# Designing a minibinder against a NifU family FeS assembly protein

The target is a NifU family protein of the SUF iron-sulfur cluster assembly system, from the Terrabacteria group. Its binding site is a largely helical surface with a hydrophobic center and a polar, charged rim.

Target sequence: MSELDELYQQIILDAARERHGEGELAPVEAGAGAAGAGAQSGPCGESTQVNPMCGDEVTLEVRLSPDGEKIAELAWQGQGCSISQASISIMNDLVAGQSIEHLATLYSYFREMMDSRGAELPEAAADALEDAAAFHGVARFPMRIKCALLGWMAVREATDEALRHLGTSDGQESGSAEDTSQNTKETPEQ

Starting binder, 63 residues: DEEDYEWAVFFLALDFFEEFGDEVGGYDFDKIFEAFKKFAKEYGYDNEEAIKKVLKLVIKYYR

Predicted structure:
């Protein structure tokens, strides 16, 4: 085992044990202590993601800033393998309090790393990913890639839902309708 | 290759403790090692030196 691989494996083990961000969003609406802060609260979104191969499940919630530009708060609960848990813990530290644009950049780097099958990362990607670069070795194992992506898919979906609550679905989205992201899965008909 | 082998054994060790961690929590290292060797062998991994090396790393995190 190379010293770098051992370091990456230690980072994964530490993150899986620490479970950063595990919990629930703070209940600050209408709350007595949050009267002034409640006026500054942004919309919320939620996603539940499941990996049927290993039974991993995460439910992740975000609250955006009032202008919808930042992830003001992130929290998750769930069960899963150590790989998925480590990935969510590290992702929480990288994106909580950051812009949605930053999230999109990190996801792009993380996804590219997973698709690379362990190829060398560009310096910009390695710098941005920080501890998430420890998942470089995971990219060589297709069955584990899904575990590593679970939390990233959850935060993106939860963020997309929160953004829908910010804007009206009708007024601004007419230009790029091909996404068809709504009313196919998540809208209960009854 | 050798790096893939040790990463694969690392994942197997994580799986092993996720499934059997409560049951082996009171075992000494040698008993855990024998159990993990059987587990890894079912997946085609039988290099005892590599298995022991990975187990020494992972076991510290499941105590």
């Amino acid at each position: 085992m190379s010293e770098l691989d051992e370091l990456y494996q230690q980072i994964i083990l530490d993150a899986a044990r620490e479970r950063h961000g595990e919990g629930e969003l703070a209940p600050v609406e209408a709350g007595a202590g949050a009267a002034g802060a409640g006026a500054q609260s942004g919309p919320c979104g939620e996603s539940t993601q499941v990996n049927p191969m290993c039974g991993d499940e995460v439910t992740l919630e975000v609250r955006l800033s009032p202008d919808g530009e930042k992830i003001a708060e992130l929290a998750w609960q769930g069960q899963g393998c150590s790989i998925s848990q480590a990935s969510i813990s590290i992702m929480n530290d990288l994106v909580a309090g950051q812009s949605i644009e930053h999230l999109a950049t990190l996801y792009s780097y993380f996804r590219e790393m997973m698709d690379s099958r362990g190829a060398e990362l560009p310096e910009a990607a390695a710098d941005a990913l920080e501890d998430a670069a420890a998942f470089h070795g995971v990219a060589r194992f297709p069955m584990r890639i899904k575990c590593a992506l679970l939390g990233w898919m959850a935060v993106r979906e939860a963020t997309d839902e929160a953004l829908r609550h910010l804007g009206t679905s009708d007024g601004q989205e007419s230009g790029s309708a091909e996404d068809t992201s709504q009313n196919t899965k998540e809208t209960p008909e009854q | 290759d050798e790096e893939d082998y040790e990463w694969a054994v690392f994942f197997l060790a994580l799986d092993f403790f996720e499934e059997f961690g409560d049951e082996v929590g009171g075992y000494d290292f040698d008993k855990i090692f024998e159990a993990f060797k059987k587990f890894a062998k079912e997946y085609g991994y039988d290099n005892e030196e590599a298995i022991k090396k990975v187990l020494k790393l992972v076991i510290k995190y499941y105590r």

Target residues I12, L13, I83, V138 and F141 form the center, bordered by D5, D14, S82, R140 and R144. The binder lays helix 1 across this surface, with helix 3 alongside. All structures here are computed models, and the binding outcomes are predictions drawn from them rather than measurements.

Substitutions always refer to the binder. Each variant is built on, and compared with, the current lead, which at first is the starting design.

## 1. D4E/F11Y/D15W/K53W

In helix 1, D4 and D15 form salt bridges with target R140 and R144, while F11 rests against target I83, V138, F141 and R144. K53, in helix 3, meets target M1. The predicted verdict is strongly detrimental.

Y11 hydrogen-bonds to the target V138 backbone and W53 reaches target E6, but E4 and W15 only graze the arginines. The lost salt bridges, and a hydroxyl in a hydrophobic patch, may share the blame.

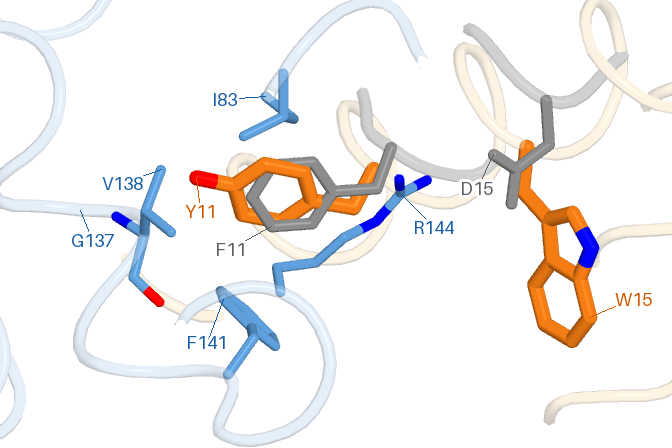
F11Y and D15W beside target I83, V138, F141 and R144, with old side chains gray, new ones orange and target residues blue. Only one of the repeated predictions is pictured each time, with dashes for its possible hydrogen bonds; a bond that most other predictions lack is treated as absent in the text.

## 2. D4I/L14R

Binder D4 pairs with target R140, and L14, farther along helix 1, lies against target S82 and I83. In predicted binding, this variant is a large step backward.

The binder has no reliable modeled placement, so its contacts cannot be read. A long, charged arginine plausibly fits poorly beside hydrophobic target I83.

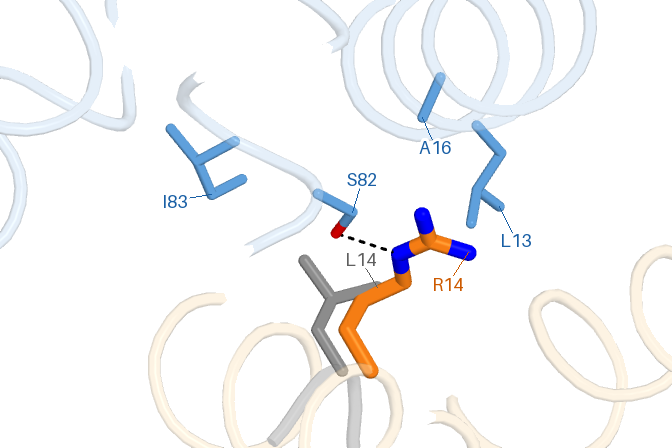
L14R near target L13, A16, S82 and I83.

## 3. E6K/Y27D/D28S/V54I

Binder E6 hydrogen-bonds to the backbone of target M1, which V54 brushes from helix 3. Loop residues Y27 and D28 have no lasting contact with the target. With these substitutions, the binder is expected to roughly match the current lead.

K6 skims target S2 and Q9, and I54 also skims Q9. The lost hydrogen bond appears dispensable.

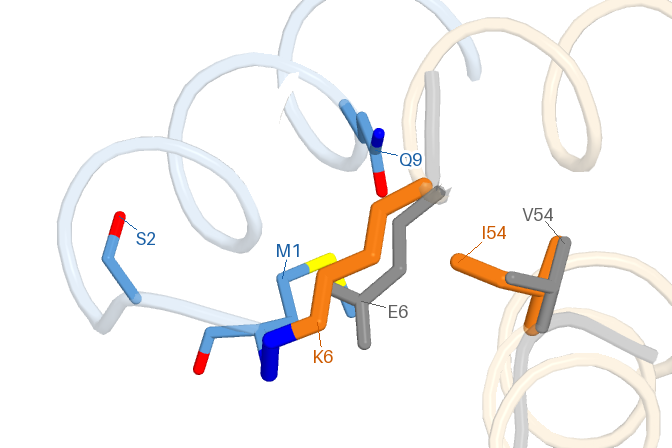
E6K and V54I near target M1, S2 and Q9.

## 4. E3L/D4K/W7S/L57Q

Binder E3 sits near the like-charged target D5, and D4 pairs with target R140. W7 hydrogen-bonds to target D5 and nestles among Y8, Q9, I12, G137 and F141, while L57, in helix 3, covers target Q10 and L13. The computed effect is severely detrimental.

No dependable complex emerges. Serine probably leaves the tryptophan's space empty, and K4 may repel target R140.

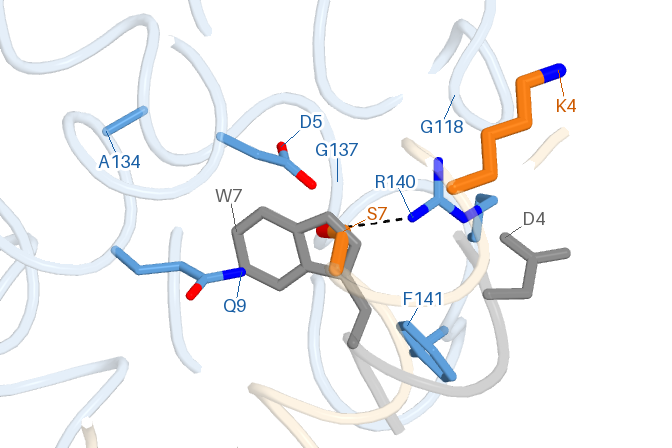
W7S and D4K with target D5, Q9, G137, R140 and F141.

## 5. E3S/F11L

Binder E3 lies close to acidic target D5, and F11 occupies the patch around target I83 and F141. In predicted binding, the pair is an improvement, and this variant becomes the current lead.

S3 hydrogen-bonds to target D5 and R140. L11 retains contact with target I83, F141 and R144, its backbone hydrogen-bonding to the last, and binder W7 now reaches target V138. Relief of charge repulsion, a better hydrophobic fit, or both could explain the gain.

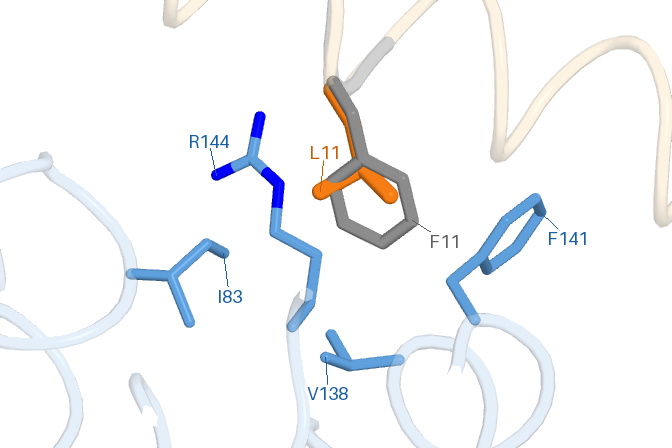
F11L among target I83, V138, F141 and R144.

## 6. W7A/F10S/L11Y/L14Y

These positions make up the hydrophobic face of helix 1. W7 and F10 share target Q9 and I12, while L11 and L14 share target I83. So altered, the binder is predicted to fall far short of the current lead.

Its position on the target becomes uncertain. Removing the rings at positions 7 and 10 likely costs more packing than tyrosines elsewhere can replace.

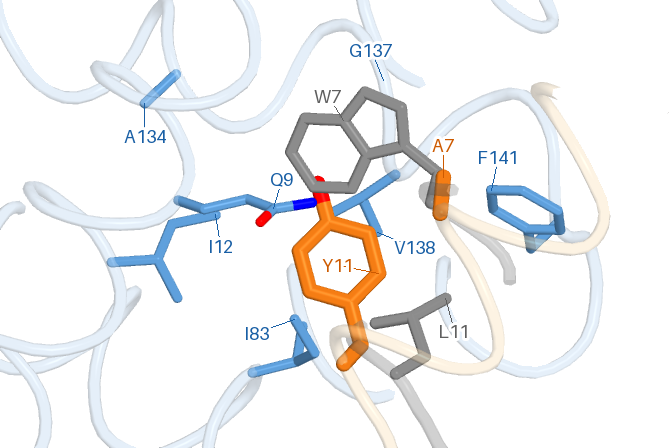
W7A and L11Y with target Q9, I12, I83, V138 and F141.

## 7. D4E/W7M/K53E/L57R

Binder D4 pairs with target R140, and W7 spans the site from target D5 to F141. K53 meets target M1, and L57 covers target Q10 and L13. The predicted verdict is detrimental.

E4 keeps the salt bridge, and new ones join binder D1 to target R140 and binder R57 to target E6. However, E53 disengages and M7 retains only target G137 and F141. Added charge pairs apparently cannot make up for the lost packing.

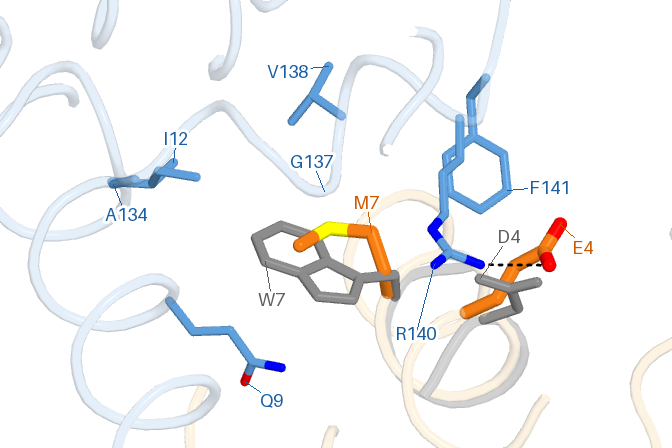
W7M and D4E near target Q9, I12, G137, R140 and F141.

## 8. D4A/L14M/K53Y/V58W

In helix 1, D4 engages target R140 and L14 meets target S82 and I83. In helix 3, K53 and V58 touch target M1 and L13, respectively. Modeled binding takes a large step backward.

M14 and W58 keep their predecessors' partners, and Y53 shifts to target E6. A4 cannot form a salt bridge, and binder L11 loses its backbone hydrogen bond to target R144. The missing charge or extra bulk on helix 3 may be responsible.

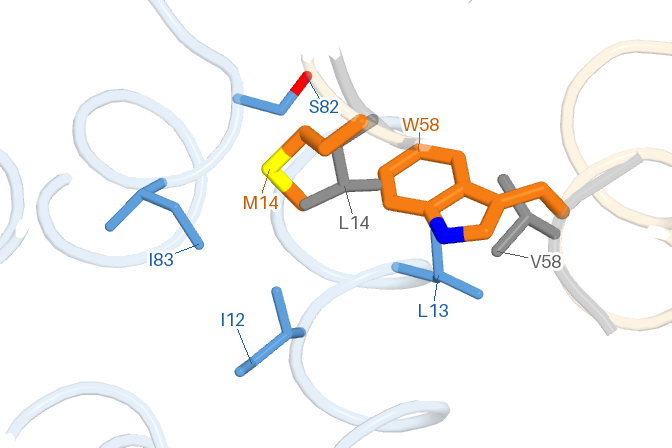
L14M and V58W beside target I12, L13, S82 and I83.

## 9. F10L/Y61S

Binder F10 contacts target Q9, I12 and L13. Y61, late in helix 3, lies along target L13, D14 and R17 and hydrogen-bonds to D14. With both replaced, the binder is expected to underperform the current lead by a wide margin.

L10 no longer reaches target I12, and S61 offers only a backbone hydrogen bond to target R17. Hydrogen bonds from binder L11 and Y62 also disappear. The smaller side chains probably cover this target helix too thinly.

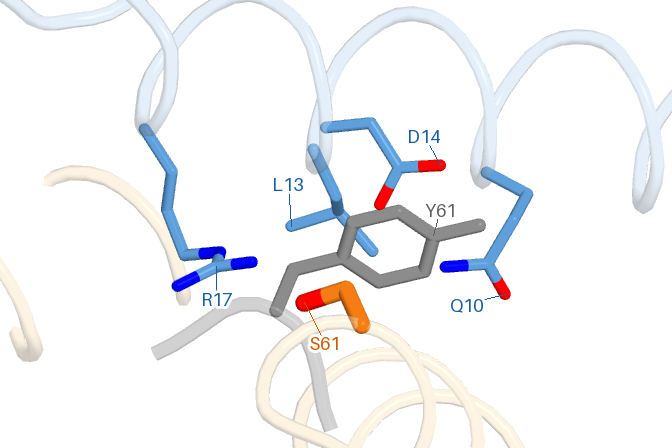
Y61S with target Q10, L13, D14 and R17, the old binder superimposed on the new pose.

## 10. D4E/L14V/E18D/A35L

Binder D4 pairs with target R140, L14 meets target S82 and I83, and E18 contacts target C81 while hydrogen-bonding to the backbone and side chain of S82. A35, in helix 2, is outside the interface. The computed effect is beneficial, and all four substitutions pass into the current lead.

E4 rests against target R140 and F141 without the salt bridge, V14 touches target I83, and D18 preserves the glutamate's contacts. L35 stays off the target. Shorter side chains at 14 and 18 may seat the helix better, but the contacts single out no cause.

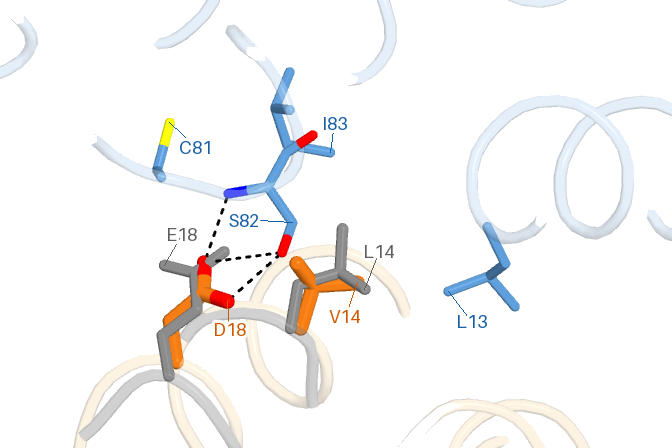
E18D and L14V near target L13, C81, S82 and I83.

## 11. E6R/V54I

In the current lead, E6 leans on target M1 and V54 has no consistent target partner. In predicted binding, this variant is neither a gain nor a loss, and it is set aside.

R6 moves to target S2, and I54 brushes target Q9. As in variant 3, position 6 accepts a charge reversal, suggesting a peripheral role.

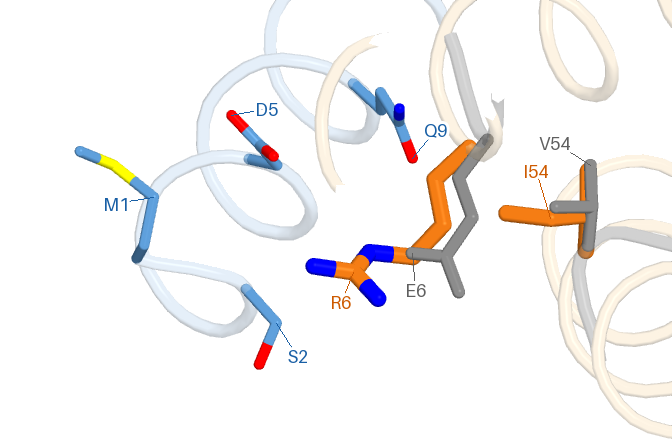
E6R and V54I with target M1, S2, D5 and Q9.

## 12. E4P/D18E/K53H/L57Q

Binder E4 lies against target R140 and F141, and D18 hydrogen-bonds to target S82. K53 and L57 touch target M1 and Q10. With these changes, the binder is predicted to trail far behind the current lead.

E18 keeps the aspartate's bonds, and H53 and Q57 hydrogen-bond to target E6. Yet P4 loses target F141, and binder V14 leaves target I83. Proline may disturb helix 1, or the longer E18 may shift it.

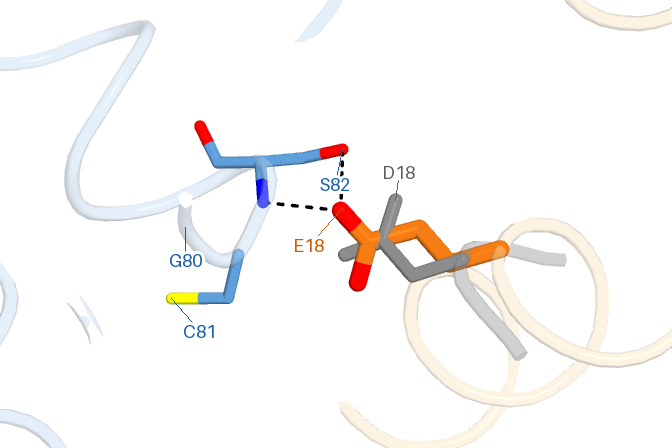
D18E beside target G80, C81 and S82.

## 13. F20Y/V54I

Neither F20 in helix 1 nor V54 in helix 3 consistently touches the target. The predicted verdict is inconsequential, so the current lead stands.

Y20 remains outside the interface, while I54 meets target M1. Extra contact with the very end of the target chain seems to be worth little.

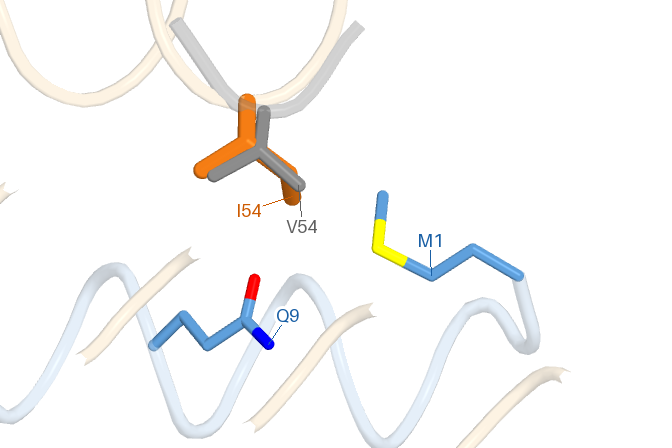
V54I near target M1 and Q9.

## 14. E4F/L11D/V14S/Y61M

Binder E4 and L11 both contact target F141, L11 and V14 share target I83, and Y61 engages target L13 and D14. In computed binding, this is a major step backward.

The model yields no trustworthy arrangement. Placing aspartate and serine against a hydrophobic patch is a likely cause, since both would give up favorable interactions with water. Methionine also lacks the tyrosine's hydroxyl.

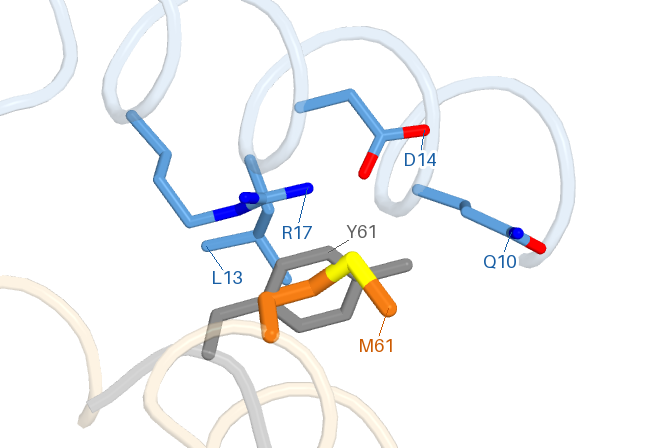
Y61M with target Q10, L13, D14 and R17.

## 15. Y27L/I32T/Y45K/Y62F

Binder loop residues Y27 and Y45, and I32 in helix 2, lie off the interface. Y62, just beyond helix 3, hydrogen-bonds to target S82. The resulting binder is expected to perform about as well as the current lead, which is retained.

F62 only grazes target L13 and S82, while binder S3 picks up a hydrogen bond to target R140. The hydroxyl at 62 seems either unimportant or readily compensated.

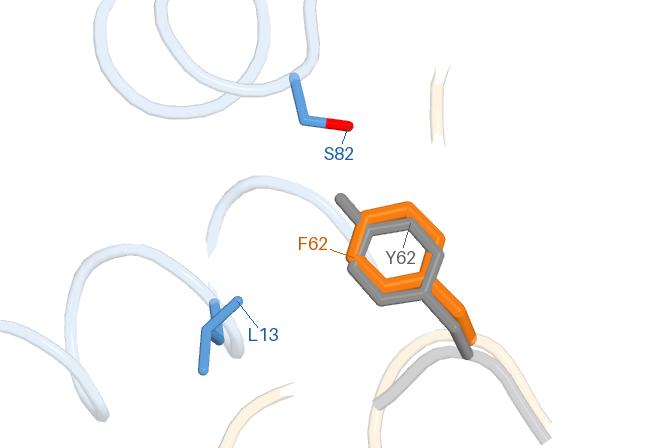
Y62F beside target L13 and S82.

## 16. E4Q/W7Q/L11D/Y61F

Binder E4, W7 and L11 all touch target F141, with W7 also hydrogen-bonding to target D5. Y61 hydrogen-bonds to target D14. The modeled effect is strongly detrimental.

The binder cannot be placed with any certainty. Polar residues at 7 and 11 probably undermine the hydrophobic center, so this variant says little about the hydroxyl at 61.

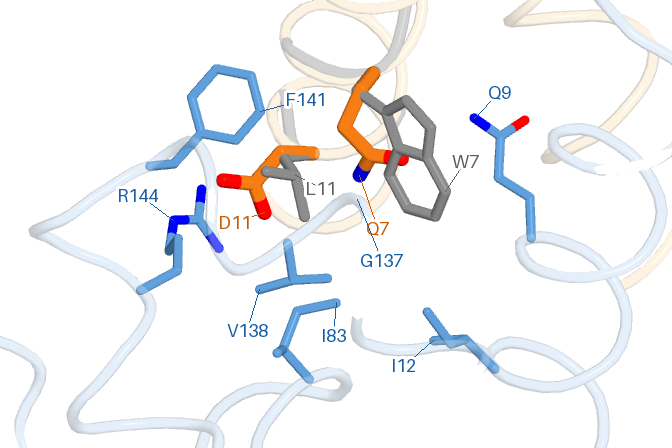
W7Q and L11D with target Q9, I12, I83, F141 and R144, the variant superimposed on the earlier design's pose.

## 17. Y27L/K41R

Binder Y27, in a loop, and K41, in helix 2, have no regular partners on the target. Predicted binding neither rises nor falls appreciably, and the current lead is kept.

L27 and R41 also stay clear of the target, which presumably explains why they are tolerated.

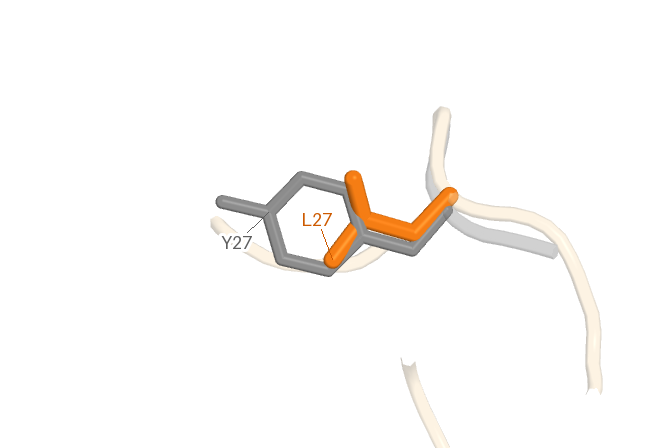
Y27L, with no target residue near enough to be drawn.

## 18. A8L/D15N/D18E/K53R

Binder A8 touches target F141, D15 forms a salt bridge with target R144, D18 hydrogen-bonds to target S82, and K53 meets target M1. With these substitutions, the binder is predicted to greatly underperform the current lead.

L8 and E18 keep the same partners, N15 reduces the salt bridge to a hydrogen bond, and R53 scarcely reaches target M1. Binder L11, V14 and V58 lose contact with target R144, I83 and L13, respectively. Added bulk at 8 and 18 may pry the surfaces apart, compounding the lost charge.

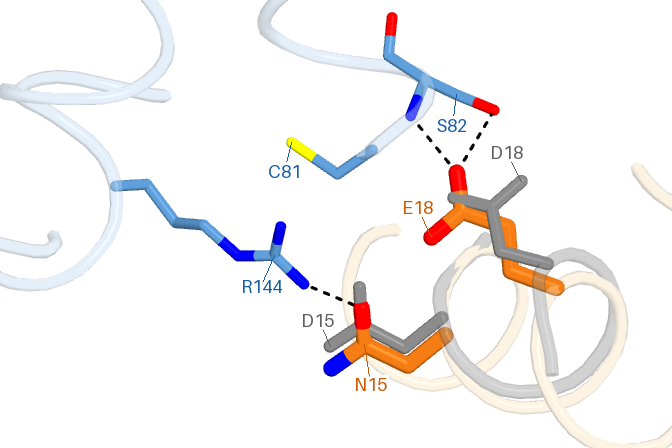
D18E and D15N near target C81, S82 and R144.

## The final design

The best design is variant 10, which carries E3S/D4E/F11L/L14V/E18D/A35L relative to the starting binder and is predicted to bind far better than it.

Final sequence: DESEYEWAVFLLAVDFFDEFGDEVGGYDFDKIFELFKKFAKEYGYDNEEAIKKVLKLVIKYYR

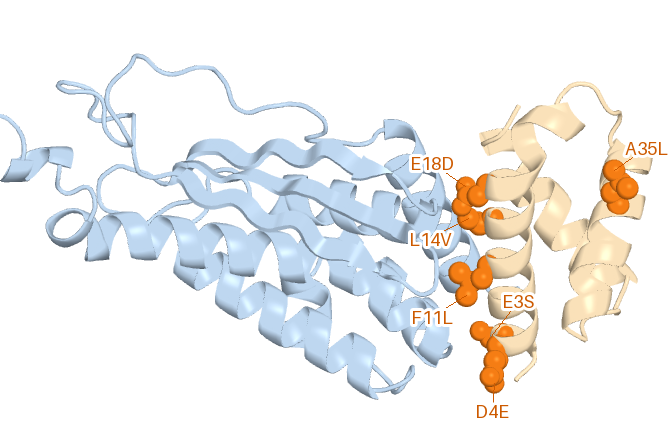
The final complex, with the target pale blue, the binder pale orange and side chains that differ from the start as orange spheres.

## What this target wants from a binder

Because every variant combines substitutions, preferences at single positions are inferences. The predictions favor a hydrophobic stripe on binder helix 1: tryptophan at 7 between target I12 and F141, phenylalanine at 10 over target I12 and L13, alanine at 8, and moderate aliphatic side chains, leucine at 11 and valine at 14, against target I83. On helix 3, they favor L57, V58 and Y61 along target Q10, L13 and D14, with K53 beside target M1.

At the rim, the favored binder has serine at 3 beside target D5, acidic residues at 4 and 15 facing target R140 and R144, and aspartate at 18 hydrogen-bonding to target S82. Binder positions 6, 54 and 62, like those tested outside the interface, tolerate the changes tried.

The predictions argue against shrinking the aromatic residues at 7, 10 and 61, putting charge at 11 or 14, removing the acids at 4 and 15, and crowding positions 8 and 58. In these models, new polar contacts at the edge do not repay lost packing at the center.